User: Which surface does this nanobody cover on its target, a Chitinophagaceae protein containing a Por secretion system C-terminal sorting domain?

Target: MHPGNIQLTLLNDGLDLLEVAVSKPGDLILKVLDVQGRIAKTIIEKVELGAQQLYLNMTDLNTGNYVLNAFIGGTFIQAIRFIKP

Starting nanobody: QVQLQESGGGLVQAGGSLRLSCAASGSSISIFALGWYRQAPGKEREFVAAILRNGGAVYADSVKGRFTISRDNAKNTVYLQMNSLKPEDTAVYYCAVVPLGPRGYKYWGQGTQVTVSS

Predicted complex (target, then binder):
Amino acid sequence: MHPGNIQLTLLNDGLDLLEVAVSKPGDLILKVLDVQGRIAKTIIEKVELGAQQLYLNMTDLNTGNYVLNAFIGGTFIQAIRFIKP
Amino acid sequence: QVQLQESGGGLVQAGGSLRLSCAASGSSISIFALGWYRQAPGKEREFVAAILRNGGAVYADSVKGRFTISRDNAKNTVYLQMNSLKPEDTAVYYCAVVPLGPRGYKYWGQGTQVTVSS
């Protein structure tokens, strides 16, 4: 069983919606990687057990392809590929 | 505004099964993450299970492998299938909707009692 699940929805205004469900307490750490594997952005949020929704500000990212890597309490949850328009 | 009504609780012997339902009205559940929580007498409300819009689900360790959360968007209903029930599962079970937005306020149902006898 995975310790969490995430779903990213890209919004037109540069704020993206992240749905998060976690079964483990701790900090949610989101690392956004570019195509060269460099960290373009790190986001840290405190989350509660269960489901919640967060807006992510991606307006500072250049156009391109990225991977969002998510961790809860130090444990990897999921990676999501997305395109910043 | 979304409104939630749980049903399907009752008295069951240990080892038995129940399926809880949470009927939603006022909005489609297809736009929400959904969850089940429970509260035993004298205890804090605790997380049981959650399901995202994409179907991704997570469970509390105490119920993993025994409970399954699901959703039926056509019936605007979320379910909790509870198998291999134990006396420690005795609680009032609540469904909850997490609306869109940062730190969104959860909407709660009225609860349904589940009692598991030994």

Expert: It covers several strands and their adjoining loops. CDR2 lies over target Asn5, Gln7, Glu19 and Ala21, and CDR3 near target Leu17 and Ala51, numbering each chain sequentially. All structures and binding outcomes here are computed, not measured.

User: Do V98Y and G101M, in CDR3, disrupt association?

Expert: No, predicted association is about the same, so the starting design remains the current lead. Tyrosine rests against target Ala51 as valine did, and methionine only grazes target Tyr55. The added bulk finds little to grip.

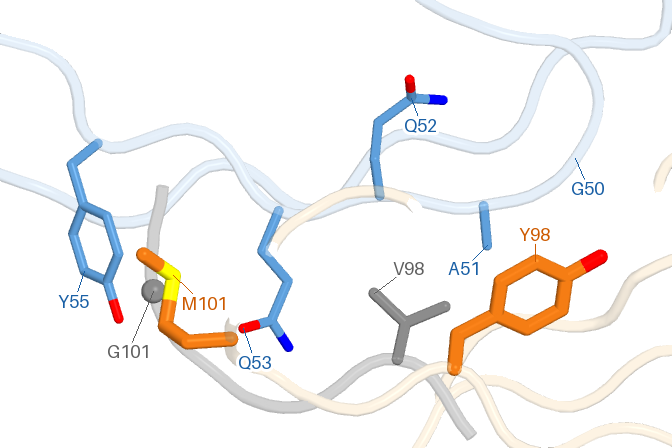
V98Y and G101M near target Ala51 and Tyr55, with old side chains gray, new ones orange and target residues blue. In every panel, a dashed line is a polar contact in that particular model; the text counts only contacts that most of the models share.

User: Do N54V in CDR2 and V98S favour binding or disfavour it?

Expert: They disfavour it in the prediction. Valine still touches target Gln7 but loses asparagine's backbone hydrogen bond there, while the smaller serine gives up packing against target Ala51. Either loss could matter.

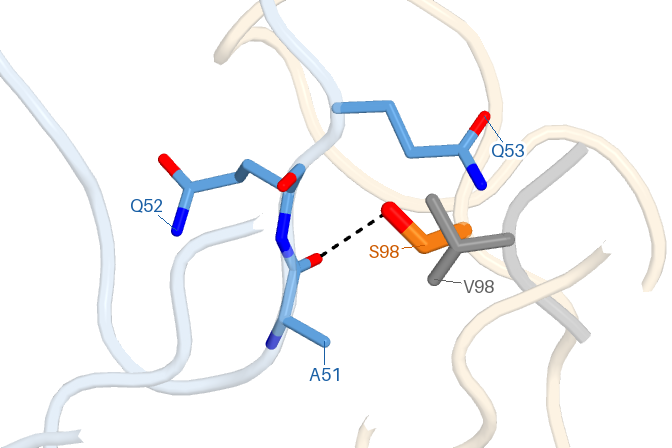
V98S beside target Ala51, Gln52 and Gln53.

User: Is the candidate with L52P and G56Y, both in CDR2, a stronger binder?

Expert: No, it is predicted to be far weaker, with no reliable pose. Binder Leu52 nestles among target Asn5, Ile6, Glu19 and Ala21, while binder Gly56 skims Asn5. Proline may distort the loop, or tyrosine may crowd it.

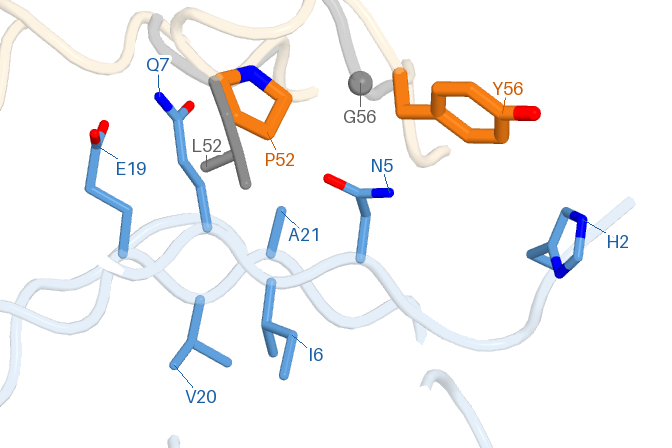
L52P and G56Y near target Asn5, Ile6, Glu19 and Ala21.

User: Does L100Y, in CDR3, disrupt association?

Expert: Yes, predicted association weakens. Leucine makes a hydrophobic contact with target Leu17, whereas the tyrosine candidate cannot be placed confidently. The larger ring may fit poorly.

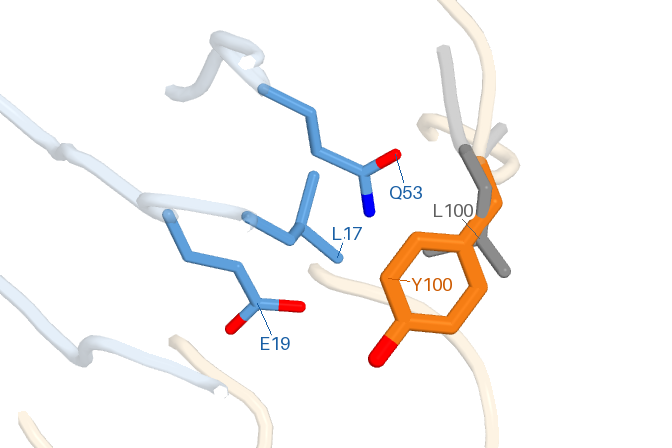
L100Y near target Leu17, Glu19 and Gln53.

User: Does P102S, in CDR3, favour binding?

Expert: It favours predicted binding and becomes the current lead. Proline only brushes target Tyr55, but serine forms a backbone-to-backbone hydrogen bond with target Gln53. Binder Arg103 also gains a salt bridge to target Glu45 and contacts with Lys46 and Leu54. Removing proline frees a backbone NH and probably lets the loop resettle.

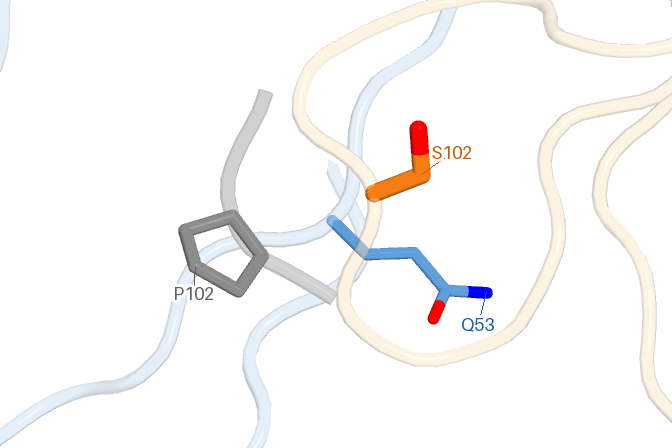
P102S beside target Gln53, with the old binder laid onto the new pose.

User: Does adding S28T in CDR1 and G104R in CDR3 make a stronger binder?

Expert: Yes, stronger by prediction, and this becomes the current lead. Position 28 makes no lasting contact either way. Where glycine hardly reached target Ala51, arginine pairs with target Glu48, hydrogen-bonds to the Leu49 and Ala51 backbone, and lies against Gln52. That makes it the likelier contributor. Binder Gly101 and Arg103 also gain backbone bonds, while Ser102 loses its own.

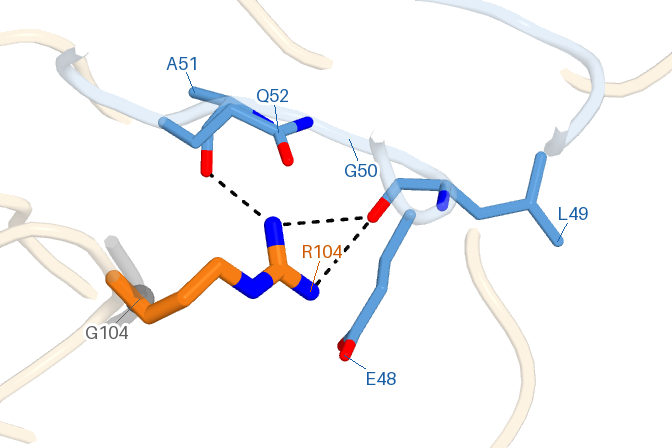
G104R beside target Glu48, Leu49, Ala51 and Gln52.

User: Do S102A and R104G disrupt association?

Expert: Yes, the model has it weakening. Alanine bonds to the backbone of target Gln53, which serine now only skims, but glycine surrenders the salt bridge to target Glu48 and arginine's hydrogen bonds. That loss probably outweighs the gain.

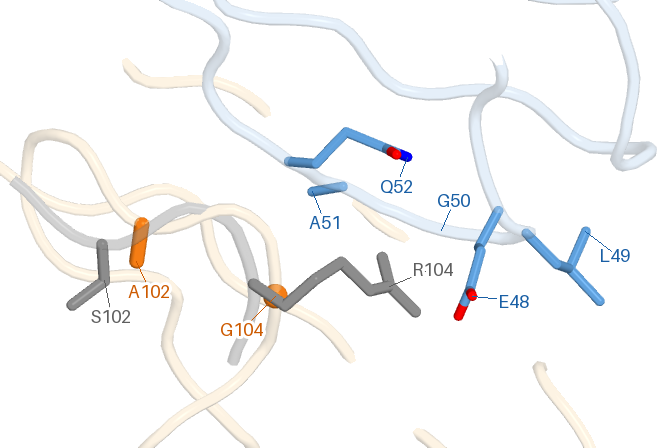
R104G and S102A, with target residues Glu48 through Gln52.

User: Which way do L52Y and A57S, in CDR2, move binding?

Expert: Strongly against it, in a prediction that yields no dependable pose. In the current lead, leucine fills a patch around target Ile6 and Ala21, and alanine's backbone bonds to target Asn5. Tyrosine may be too large, though serine's part is unresolved.

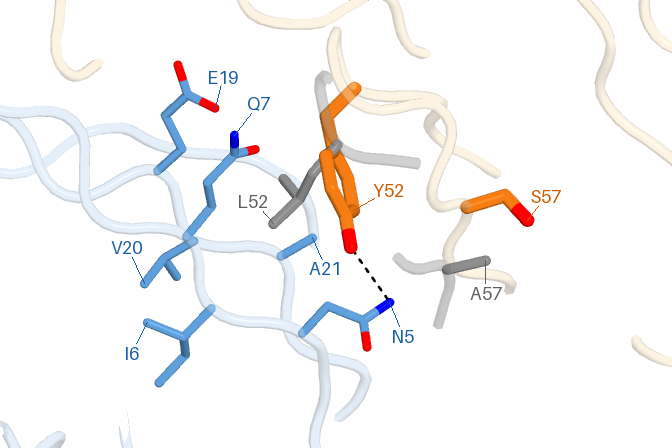
L52Y and A57S near target Asn5, Ile6 and Ala21.

User: Is the candidate with A50Y in CDR2 and G101R stronger?

Expert: No, far weaker as modelled. Tyrosine extends alanine's contact with target Gly50 to Ala51. Arginine keeps glycine's backbone bond to target Gln53 but not to Tyr55. Binder Arg104 also loses its hold on target Glu48 and Leu49, suggesting that the added bulk displaces CDR3.

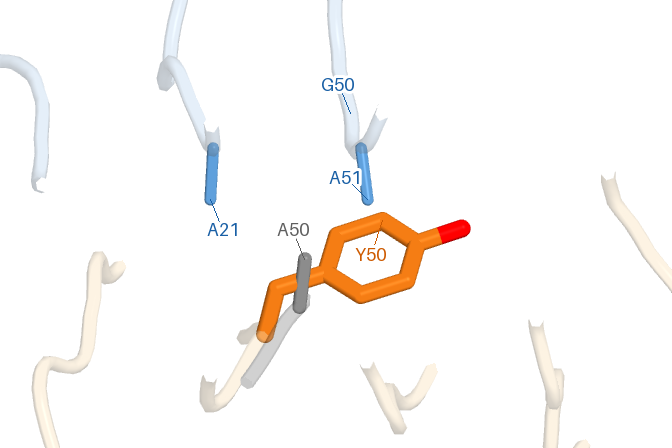
A50Y beside target Ala21, Gly50 and Ala51.

User: Do A33S and L34A, in CDR1, disrupt association?

Expert: No, they promote predicted association, and this becomes the current lead. Serine, like alanine before it, grazes target Glu19 and Ala51, and position 34 goes from no steady contact to brushing Ala51. Binder framework Phe47 gains packing against target Ser23, but two backbone bonds and the salt bridge to target Glu45 disappear. These contacts do not explain the improvement.

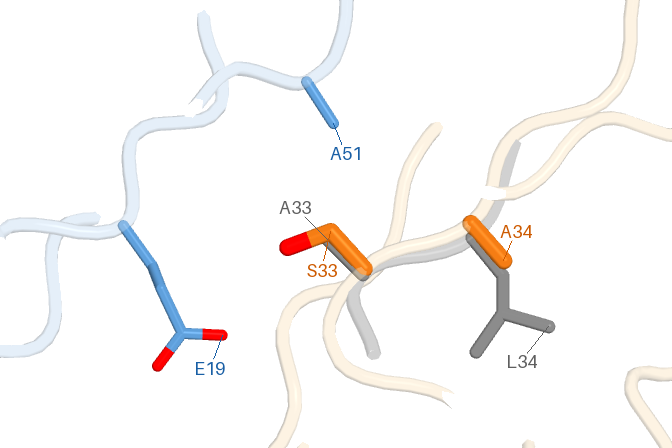
A33S and L34A near target Glu19 and Ala51.

User: Does G101P favour binding or disfavour it?

Expert: It is predicted to disfavour it. Glycine's backbone hydrogen-bonds to target Gln53, while proline, rigid and lacking an NH, merely brushes it. Despite new packing by binder Leu100, binder Pro99 and Arg104 lose hydrogen bonds too, so the loop probably shifts.

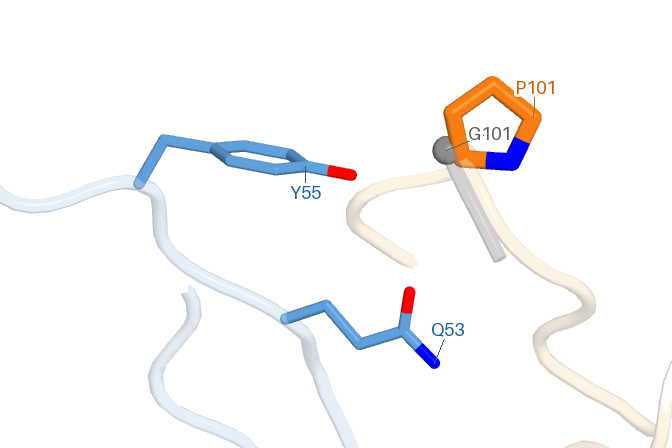
G101P beside target Gln53 and Tyr55.

User: Do F32I in CDR1 and R104Q make a stronger binder?

Expert: No, a weaker one is predicted. Isoleucine sits more closely against target Glu19 and Gln53 than phenylalanine does. But the shorter, neutral glutamine scarcely reaches target Glu48 and loses arginine's bonds to that loop, which is the likelier cause.

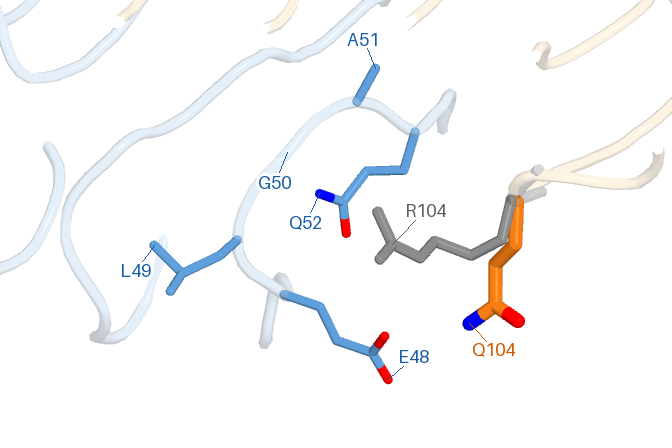
R104Q beside target Glu48, Leu49 and Ala51.

User: Do L52M and R103L disrupt association?

Expert: Yes, computed association declines. Methionine covers the same target residues as leucine. At 103, leucine keeps the backbone pairing with target Gln53 but cannot make arginine's side-chain bond to the target Lys46 backbone. Binder Asn54 also loses its bond to target Gln7, so the cause is uncertain.

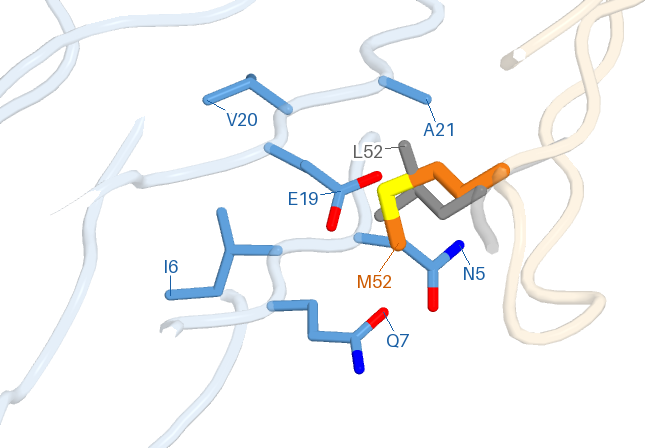
L52M among target Asn5, Ile6, Glu19 and Ala21.

User: Do A34L and S102V favour binding?

Expert: They disfavour predicted binding. Restoring leucine removes a faint contact with target Ala51, and valine, like serine, only skims target Gln53. The contacts offer little explanation, so loop shape may be involved.

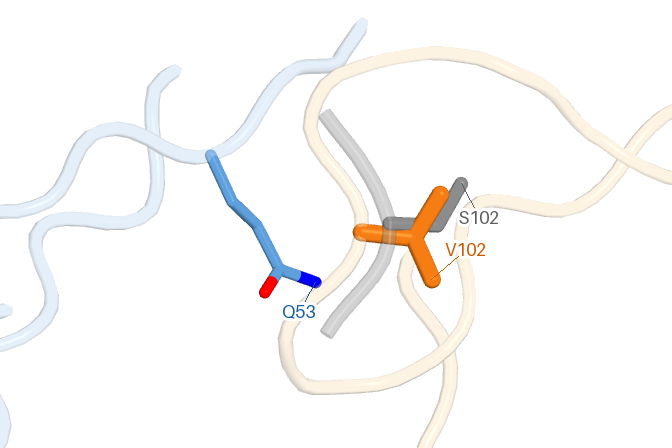
S102V beside target Gln53.

User: Is the F32N candidate stronger than the current lead?

Expert: No, it is predicted to be equivalent, and is not kept. Asparagine hydrogen-bonds to target Gln53, which phenylalanine hardly touches. Binder Ser102 also gains a bond to Gln53 while Gly101 loses one, so the changes may offset each other.

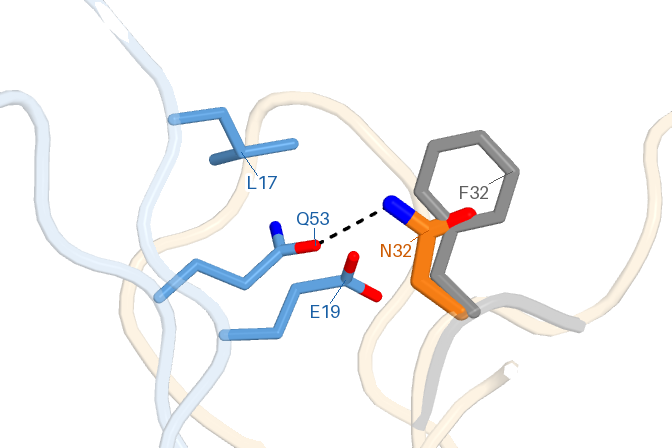
F32N near target Leu17, Glu19 and Gln53.

User: Does L52I disrupt association?

Expert: No, predicted association is essentially unaffected, and the current lead stands. Isoleucine covers the same patch as leucine, including target Ile6, Val20 and Ala21, as suits a hydrophobic side chain of equal size.

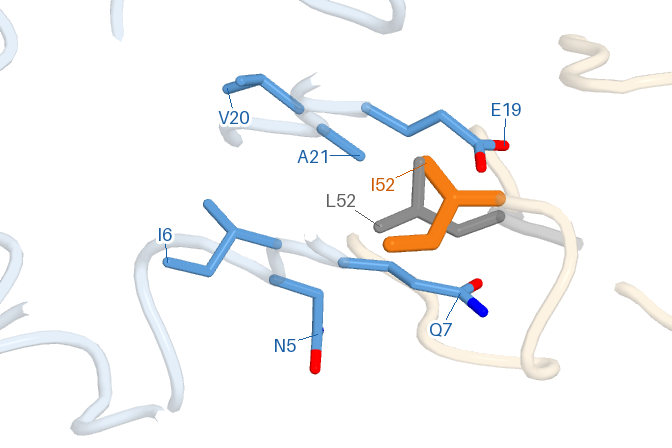
L52I among target Ile6, Val20 and Ala21.

User: Which design is best overall, and what does this target want?

Expert: The best carries S28T, A33S, L34A, P102S and G104R. It is predicted to bind far better than the start, with a confidently modelled interface.

Final nanobody: QVQLQESGGGLVQAGGSLRLSCAASGSTISIFSAGWYRQAPGKEREFVAAILRNGGAVYADSVKGRFTISRDNAKNTVYLQMNSLKPEDTAVYYCAVVPLGSRRYKYWGQGTQVTVSS

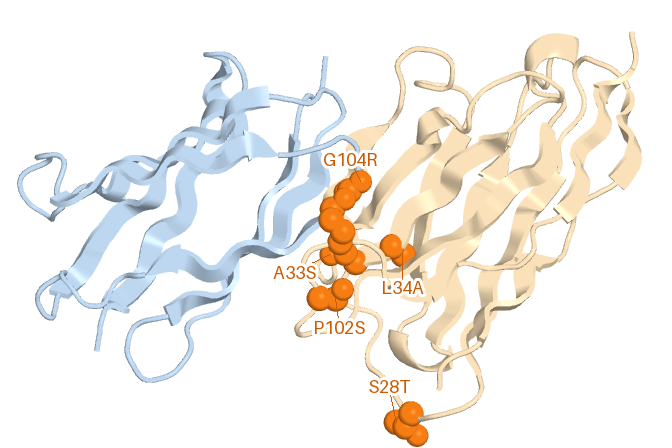
The final complex, with the target pale blue, the binder pale orange and side chains that differ from the start as orange spheres.

In CDR2, the predictions favour leucine or isoleucine at 52, over target Ile6 and Ala21. Alongside it, binder Arg53 pairs with target Glu19, and Asn54 bonds to target Gln7. Binder Phe47 and Ala50 cover target Gly50.

In CDR3, they favour a backbone free to hydrogen-bond with target Gln53, with glycine at 101 and serine at 102. They also favour long, positive arginines at 103 and 104, reaching target Lys46's backbone and Glu48 respectively. In CDR1, the small Ser33 and Ala34 are favoured as a pair.

They argue against proline at binder 101 or 102, tyrosine at 100, and giving up Arg104. Tyrosine at 50, 52 or 56 and proline at 52 also look risky, though each appears only alongside another edit.